# A minibinder on the β-sheet of an SRPBCC domain

The surface this binder covers is a run of β-strands with a loop beside it, mixing hydrophobic side chains with charged ones. It belongs to an SRPBCC domain-containing protein from Caulobacteraceae.

Target sequence: MAVKIEHRIGIAAPANIIWEVMFDVSAWTQWSAIYAEATGEVRFGGSLALTLALPDHPPRPVKATILDWTPDEAIHWKTKGFLMETTRYLEIEKLAETGCLFSNGEIFSGFGTRYLSRSRLRDLREGYGALGEGLKARAEALWRARADEPALAL

Starting 70-residue minibinder: NEEDEEELYRLLMEVYAPSGSEESFRYIRKQRRQFPSMTPEEQEALLNRGRFERLYNATADDDEQALLLQ

Structure prediction before any mutation:
């Protein structure tokens, strides 16, 4: 049995600009809203060490293993829980040259999913929504700054 | 290995063949042709992508599951 939570948001920036923000793990503490600590590298077999800090929940450490990544498109990673494995994903879908759909979510698999409460899943989904808002704000600001640069006037 | 090649084929068919498009079948054939020459890391990443897509397509959103229980 599997359970999925997901949040989607439109971002008015090119996919490569969104990717620059998304790919820089060490900067996730500045915009992600929910990751109080973030270290590691997005590479095949790489590990991330994150601290998930949801409002009204104690911060908890998360160790993640990168499953797959594609520049300008996606990062997928695996985590483990009680009798449970999760697949976390950040994805960019290009809709226009400066307009993308950002989706981020998590799929919970295994016997332990029966112990996930609706309120816990709701709080986590709200956190992923806050992450999406943070990415939008940072990527759009970065794109606006790039649009004022002389090299971008080509 | 031969087990990974068979898994890739099943994943690609399950994920891309339902569209029935020529583009989807060209993609399936291309990935199958290229798979043996990929590095082990590239092979595992491709399998992981297919496994993710299958899982994603098979899993209802939590809100959808709550509606189905009503």
């Amino acid at each position: 049995m599997a359970v999925k939570i997901e949040h989607r948001i439109g971002i008015a920036a090119p996919a490569n600009i969104i990717w620059e923000v998304m790919f820089d793990v060490s900067a996730w503490t500045q915009w992600s809203a929910i990751y109080a600590e973030a270290t590691g590298e997005v590479r095949f077999g790489g590990s991330l060490a994150l601290t998930l800090a949801l409002p009204d929940h104690p911060p908890r450490p998360v160790k993640a293993t990168i499953l797959d990544w594609t520049p300008d498109e996606a990062i997928h990673w695996k985590t483990k829980g009680f009798l449970m494995e999760t697949t976390r994903y950040l994805e960019i879908e290009k809709l226009a040259e400066t307009g993308c759909l950002f989706s981020n979510g998590e799929i919970f698999s295994g016997f332990g999913t029966r112990y996930l409460s609706r309120s816990r899943l709701r709080d986590l989904r709200e956190g992923y929504g806050a992450l999406g808002e943070g990415l939008k704000a940072r990527a759009e600001a970065l794109w606006r700054a790039r649009a004022d640069e002389p090299a971008l006037a080509l | 290995n031969e087990e990974d090649e068979e898994e890739l084929y099943r994943l690609l068919m399950e994920v891309y063949a339902p569209s029935g498009s020529e583009e989807s079948f060209r993609y399936i054939r291309k990935q199958r042709r290229q798979f043996p020459s990929m590095t082990p890391e590239e092979q595992e990443a491709l399998l992981n992508r297919g496994r993710f897509e299958r899982l994603y397509n098979a899993t209802a959103d939590d809100d959808e599951q709550a509606l189905l229980l009503q």

Structures and outcomes alike are computed, not measured, and reflect how a predictive model judges each interface.

The binder meets the target through helix 3, where all edits fall unless otherwise noted. Residues are the binder's unless marked as the target's. Each variant is built from and compared with the parent, the best design so far, and its edits carry forward only if it outranks that parent.

## Y56W/T59N/D63L/Q65N

Q: What does Y56W/T59N/D63L/Q65N do?

A: It ranks far lower, with no reliable placement. In the parent, Y56 rests against target Y89 and I107 and hydrogen-bonds to target E6 and R8. Tryptophan is bulkier and lacks the hydroxyl, which may matter, though four edits changed together.

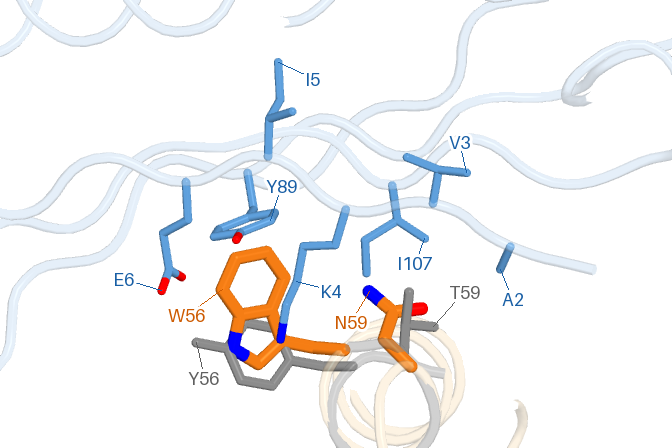
Y56W/T59N on the parent's pose near target K4, E6 and Y89, with old side chains gray, new ones orange and target residues blue. These views use one predicted model apiece and draw its polar contacts as dashes; the text goes by what most predictions agree on, which may be fewer bonds.

## L55Q/T59I/D61N/D62A

Q: How does L55Q/T59I/D61N/D62A fare?

A: It is a far poorer predicted binder, with an uncertain pose. L55Q puts a polar amide where leucine touched target I107, and D61N removes the charge that paired with target R125. Either could contribute.

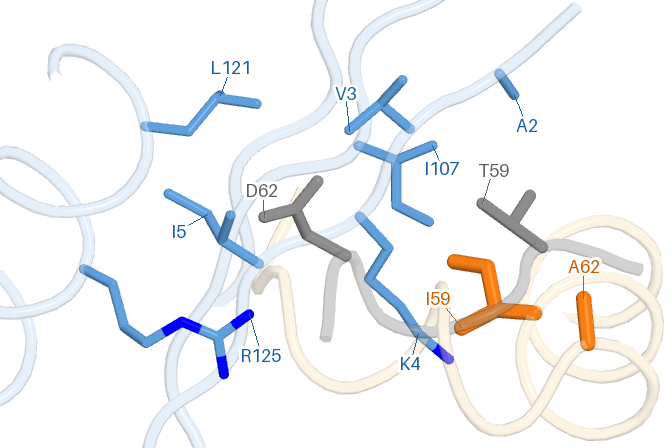
T59I/D62A on the parent's pose near target V3 and K4.

## Q34E/L55Q/T59I/D61N

Q: What about Q34E/L55Q/T59I/D61N?

A: This also ranks far worse and docks unconvincingly. Q34, in helix 2, had no stable target contact. Keeping D62 brings no rescue, so suspicion falls on the three shared edits.

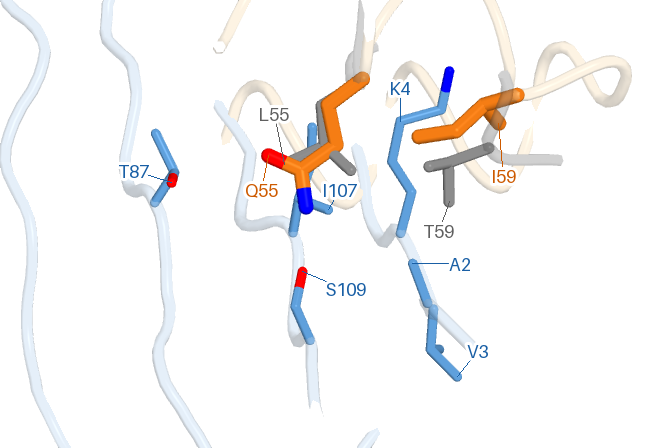
T59I/L55Q on the parent's pose near target K4 and I107.

## R32M/G50V/L55E/Q65A

Q: Where does R32M/G50V/L55E/Q65A rank?

A: Far lower, without a dependable pose. Neither G50 nor helix 2's R32 steadily touched the target. L55E brings a charge toward hydrophobic target I107, and Q65A removes an amide that bonded to target A2's backbone, both plausible costs.

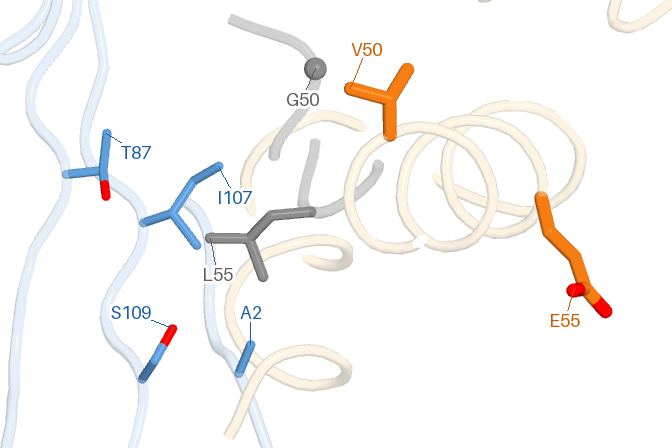
L55E/G50V on the parent's pose near target T87 and I107.

## E41M/F52Q/T59V/D62E

Q: What follows from E41M/F52Q/T59V/D62E?

A: The predicted effect is strongly negative, and the placement is doubtful. F52 lay across target H76, T87, Y89 and E91. Glutamine probably cannot replace that broad ring, although this edit is not isolated.

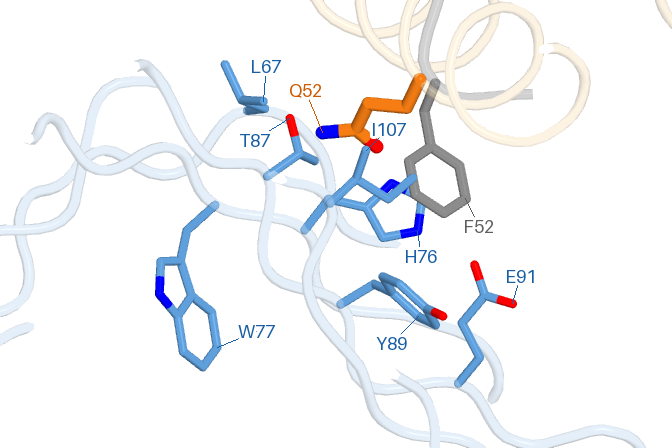
F52Q on the parent's pose near target H76, T87 and Y89.

## N48V/L55F/Y56G

Q: How does N48V/L55F/Y56G compare?

A: It is predicted to bind far worse, with no trustworthy arrangement. Y56G deletes a well-connected ring and may loosen the helix, while valine cannot make N48's hydrogen bond to the backbone of target L67.

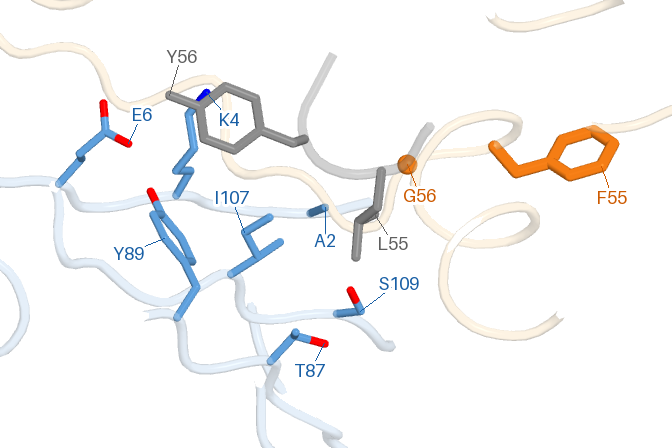
Y56G/L55F on the parent's pose near target Y89 and I107.

## E44D/D61E/D62S/Q65M

Q: What is the effect of E44D/D61E/D62S/Q65M?

A: The variant ranks far lower and cannot be placed reliably. E44 touched target F44, D61 paired with target R125, and D62 and Q65 bonded to the target's backbone. These contacts do not single out a cause.

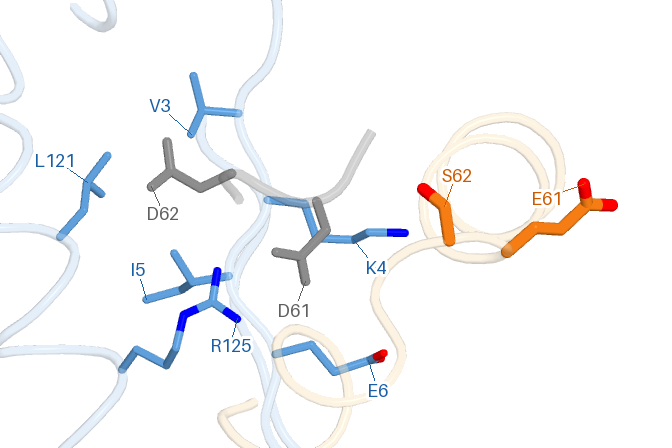
D62S/D61E on the parent's pose near target K4 and R125.

## D62A/D63E

Q: And the pair D62A/D63E?

A: It ranks far worse, its pose unresolved. D62 bonded to target K4 through backbone atoms, which alanine also has, and D63 only grazed target R125. The contacts leave this drop unexplained.

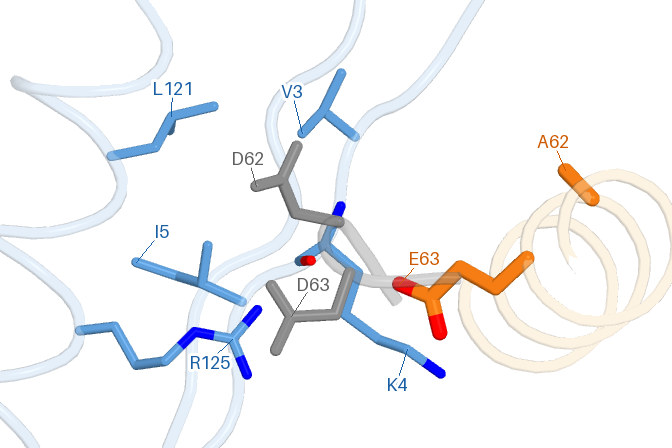
D62A/D63E on the parent's pose near target K4 and R125.

## Q31N/E53R/T59V

Q: What does Q31N/E53R/T59V do?

A: It ranks higher and becomes the parent. E53 held a negative charge near target E91, whereas R53 forms a salt bridge with it. Turning repulsion into attraction is a likely benefit, though untested alone. V59, shaped like threonine, keeps the backbone hydrogen bond to target K4 but no longer touches target I107. N31, in helix 2, makes no steady contact, and D61's bridge to target R125 lapses.

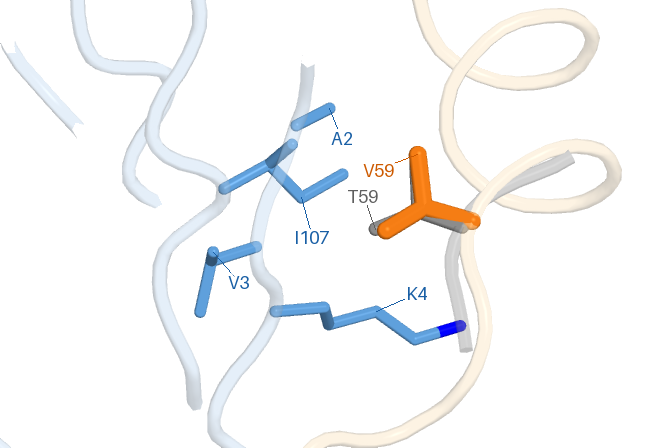
T59V beside target A2, V3, K4 and I107.

## A45M/F52Y/D62I/L69D

Q: How does A45M/F52Y/D62I/L69D fare on this parent?

A: It is a much poorer predicted binder, with no convincing placement. A45 sat against target F44, and F52 against target H76, T87 and Y89. A longer methionine or an added hydroxyl might crowd those sites.

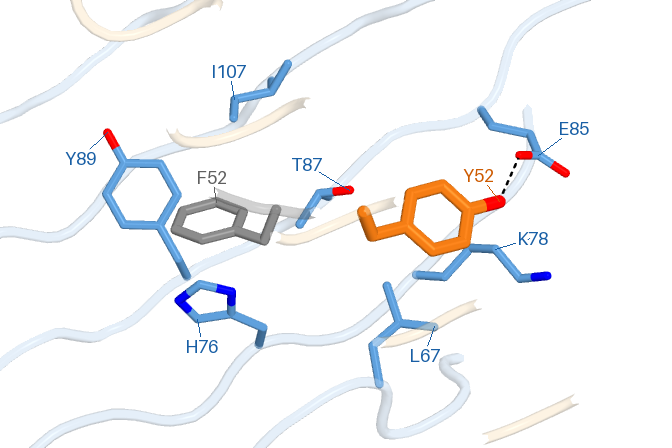
F52Y beside target H76, T87 and Y89.

## G50V/D63E

Q: What comes of G50V/D63E?

A: The predicted effect is positive, and both edits carry forward. D63 had no steady contact, while the longer E63 reaches target R125 and forms a salt bridge. Position 50 stays off the interface, though replacing flexible glycine may stiffen the helix. Both edits appeared earlier in low-ranking variants, so a group's outcome need not apply to each member.

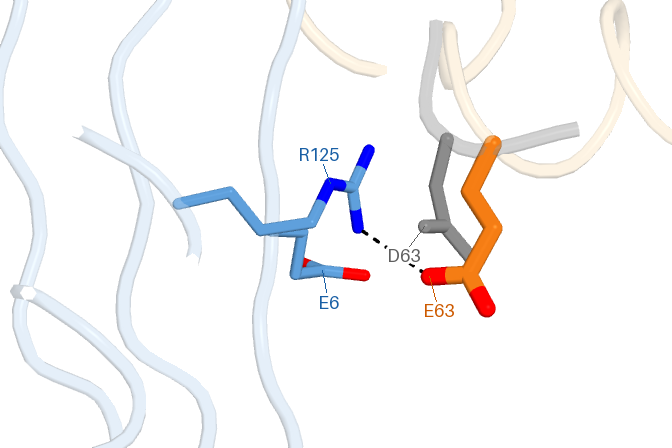
D63E beside target E6 and R125.

## E42S/R49F/R53V/L55I

Q: Where does E42S/R49F/R53V/L55I land?

A: It ranks far lower, with an uncertain pose. R49 and R53 formed salt bridges with target D68 and E91, respectively. Hydrophobic replacements cannot pair with those acids, which probably contributes.

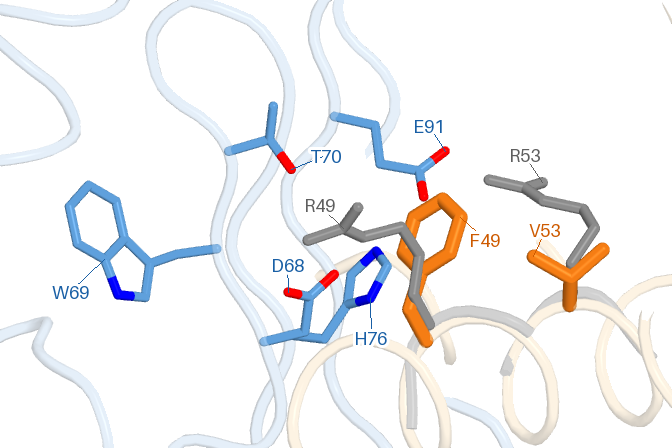
R49F/R53V on the parent's pose near target D68 and E91.

## V59M/D61Y/D62V

Q: What happens with V59M/D61Y/D62V?

A: It is predicted to bind far worse, and the binder shifts. M59 adds contact with target I107, but positions 56, 59 and 62 all lose backbone hydrogen bonds to target K4. Y61 also gives up the bridge to target R125 that D61 makes in this parent. The extra packing apparently cannot compensate.

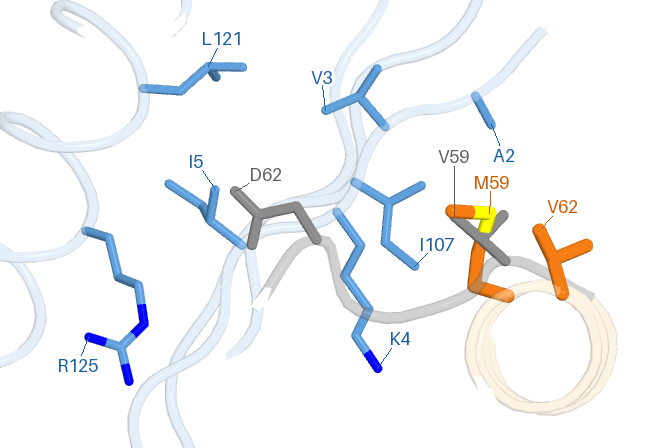
V59M/D62V beside target V3, K4 and I107.

## F52T/Y56Q

Q: How does F52T/Y56Q compare?

A: It ranks lower. T52 still touches target H76 and T87 but no longer target Y89. Q56 trades hydrogen bonds with target E6 and R8 for one with target E91. L55 also leaves target I107, while D62 gains contact with target V3. The smaller polar side chains seem to cover the sheet less well than the rings.

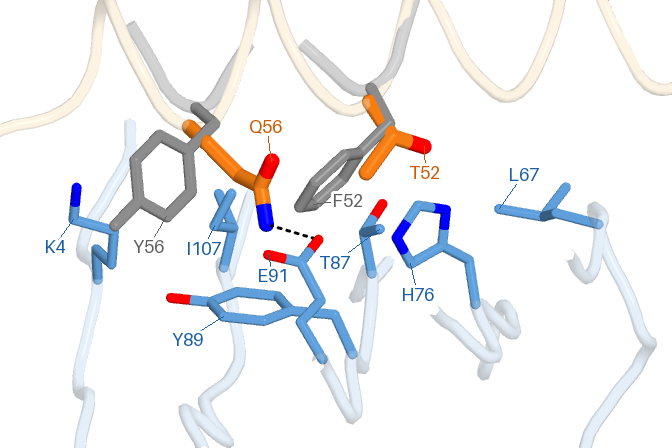
Y56Q/F52T beside target H76, Y89 and E91.

## V59Y/A60E/D62N

Q: What about V59Y/A60E/D62N?

A: The predicted effect is strongly negative, and no reliable pose emerges. V59 fitted against target A2, V3 and K4, where tyrosine may be too large. A60 only brushed target K4 and D62 bonded to its backbone, but their edits could also matter.

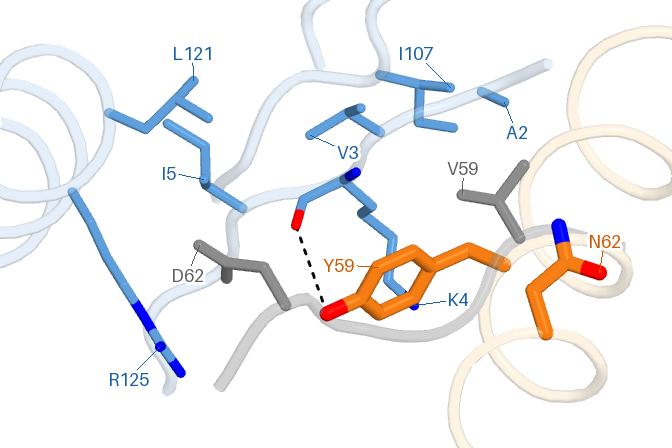
V59Y/D62N beside target A2, V3 and K4.

## N1S/E44Q/A60Q/D62A

Q: What does N1S/E44Q/A60Q/D62A do?

A: It is a better predicted binder and becomes the parent. Q60 hydrogen-bonds to target K4, which alanine scarcely reached. E63 now forms a salt bridge with that lysine, and A45 gains contact with target D68. These gains may outweigh the losses: positions 56 and 62 give up backbone bonds to target K4, and V59 leaves target A2 and V3. Position 44 and loop position 1 have no steady contact before or after.

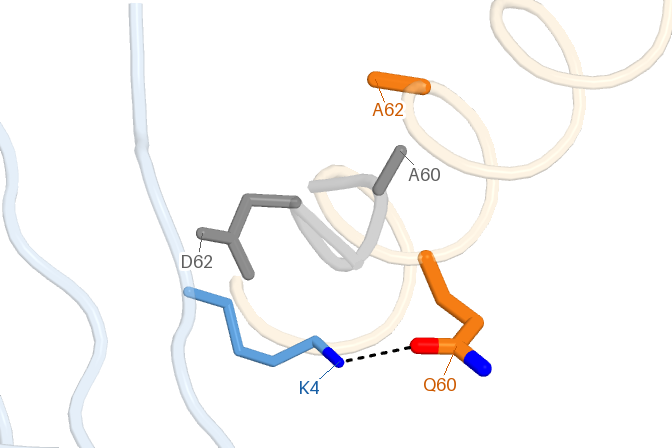
D62A/A60Q beside target K4, with the old binder laid onto the new pose.

## N48G/R49Q/R53H/E63R

Q: How does N48G/R49Q/R53H/E63R fare?

A: It ranks far worse and docks unconvincingly. It removes the amide that bonded to target L67 and the arginines that paired with target D68 and E91, and it reverses the charge facing target K4. Lost charge matching is a likely contributor.

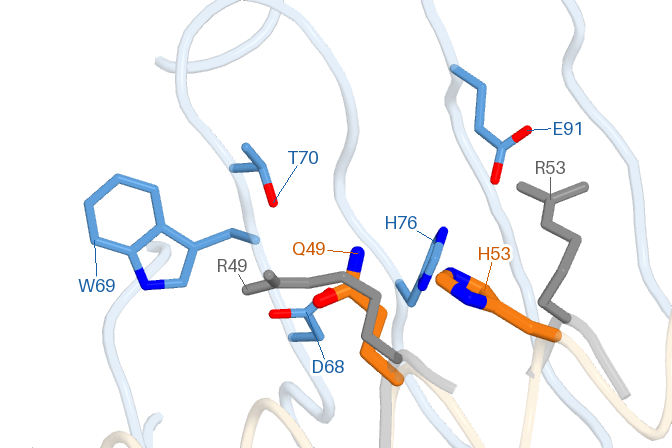
R49Q/R53H on the parent's pose near target D68, T70 and E91.

## A45E/R49P

Q: What is the effect of A45E/R49P?

A: It is predicted to bind far worse, with a doubtful placement. A45E puts an acid where alanine touched target F44 and D68, inviting repulsion from the latter. Proline cannot reproduce R49's bonds to target D68 and T70, and may kink the helix.

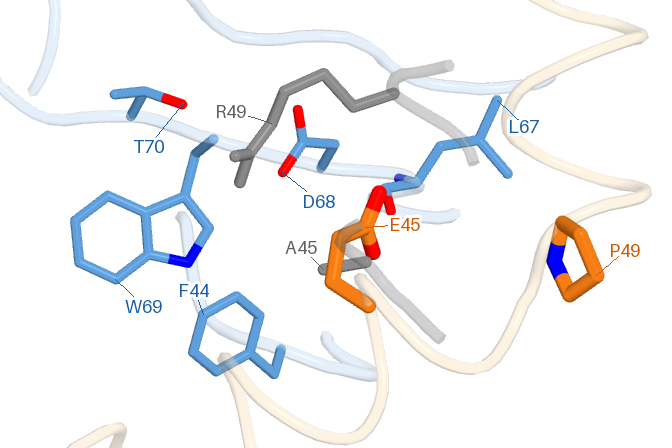
R49P/A45E on the parent's pose near target F44, D68 and T70.

## What this target wants

The best design carries N1S/Q31N/E44Q/G50V/E53R/T59V/A60Q/D62A/D63E. It ranks far higher than the start, and its interface is confidently predicted.

Final sequence: SEEDEEELYRLLMEVYAPSGSEESFRYIRKNRRQFPSMTPEEQQALLNRVRFRRLYNAVQDAEEQALLLQ

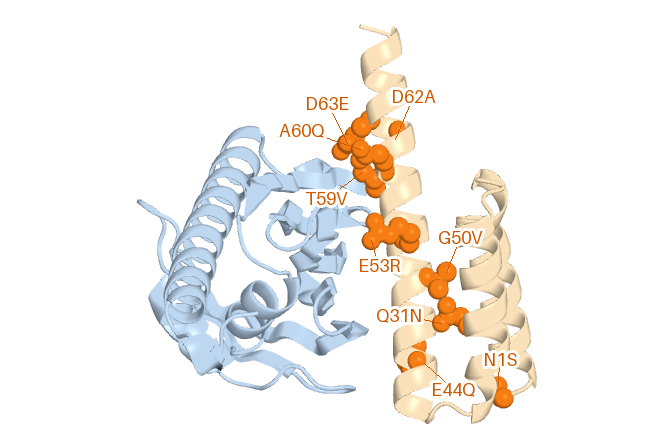
The final complex, with the target pale blue, the binder pale orange and side chains that differ from the start as orange spheres.

The predictions favor one helix lying across the sheet, with an aromatic and hydrophobic center. F52 covers target H76, T87 and Y89, and L55 meets target I107. Y56 combines packing with hydrogen bonds to target E6 and R8.

Around that center, they favor matched polar partners: arginines at 49 and 53 for target D68 and E91, an amide at 48 for target L67's backbone, and Q60 and acidic E63 for target K4. Compact side chains suit 59, against target K4, and 45, which joins E41 and E42 around target F44.

They disfavor variants that replace the central rings, make 55 polar, enlarge 45 or 59, remove the arginines or put proline in the helix. Because every variant combined edits, these preferences for single positions remain inferences.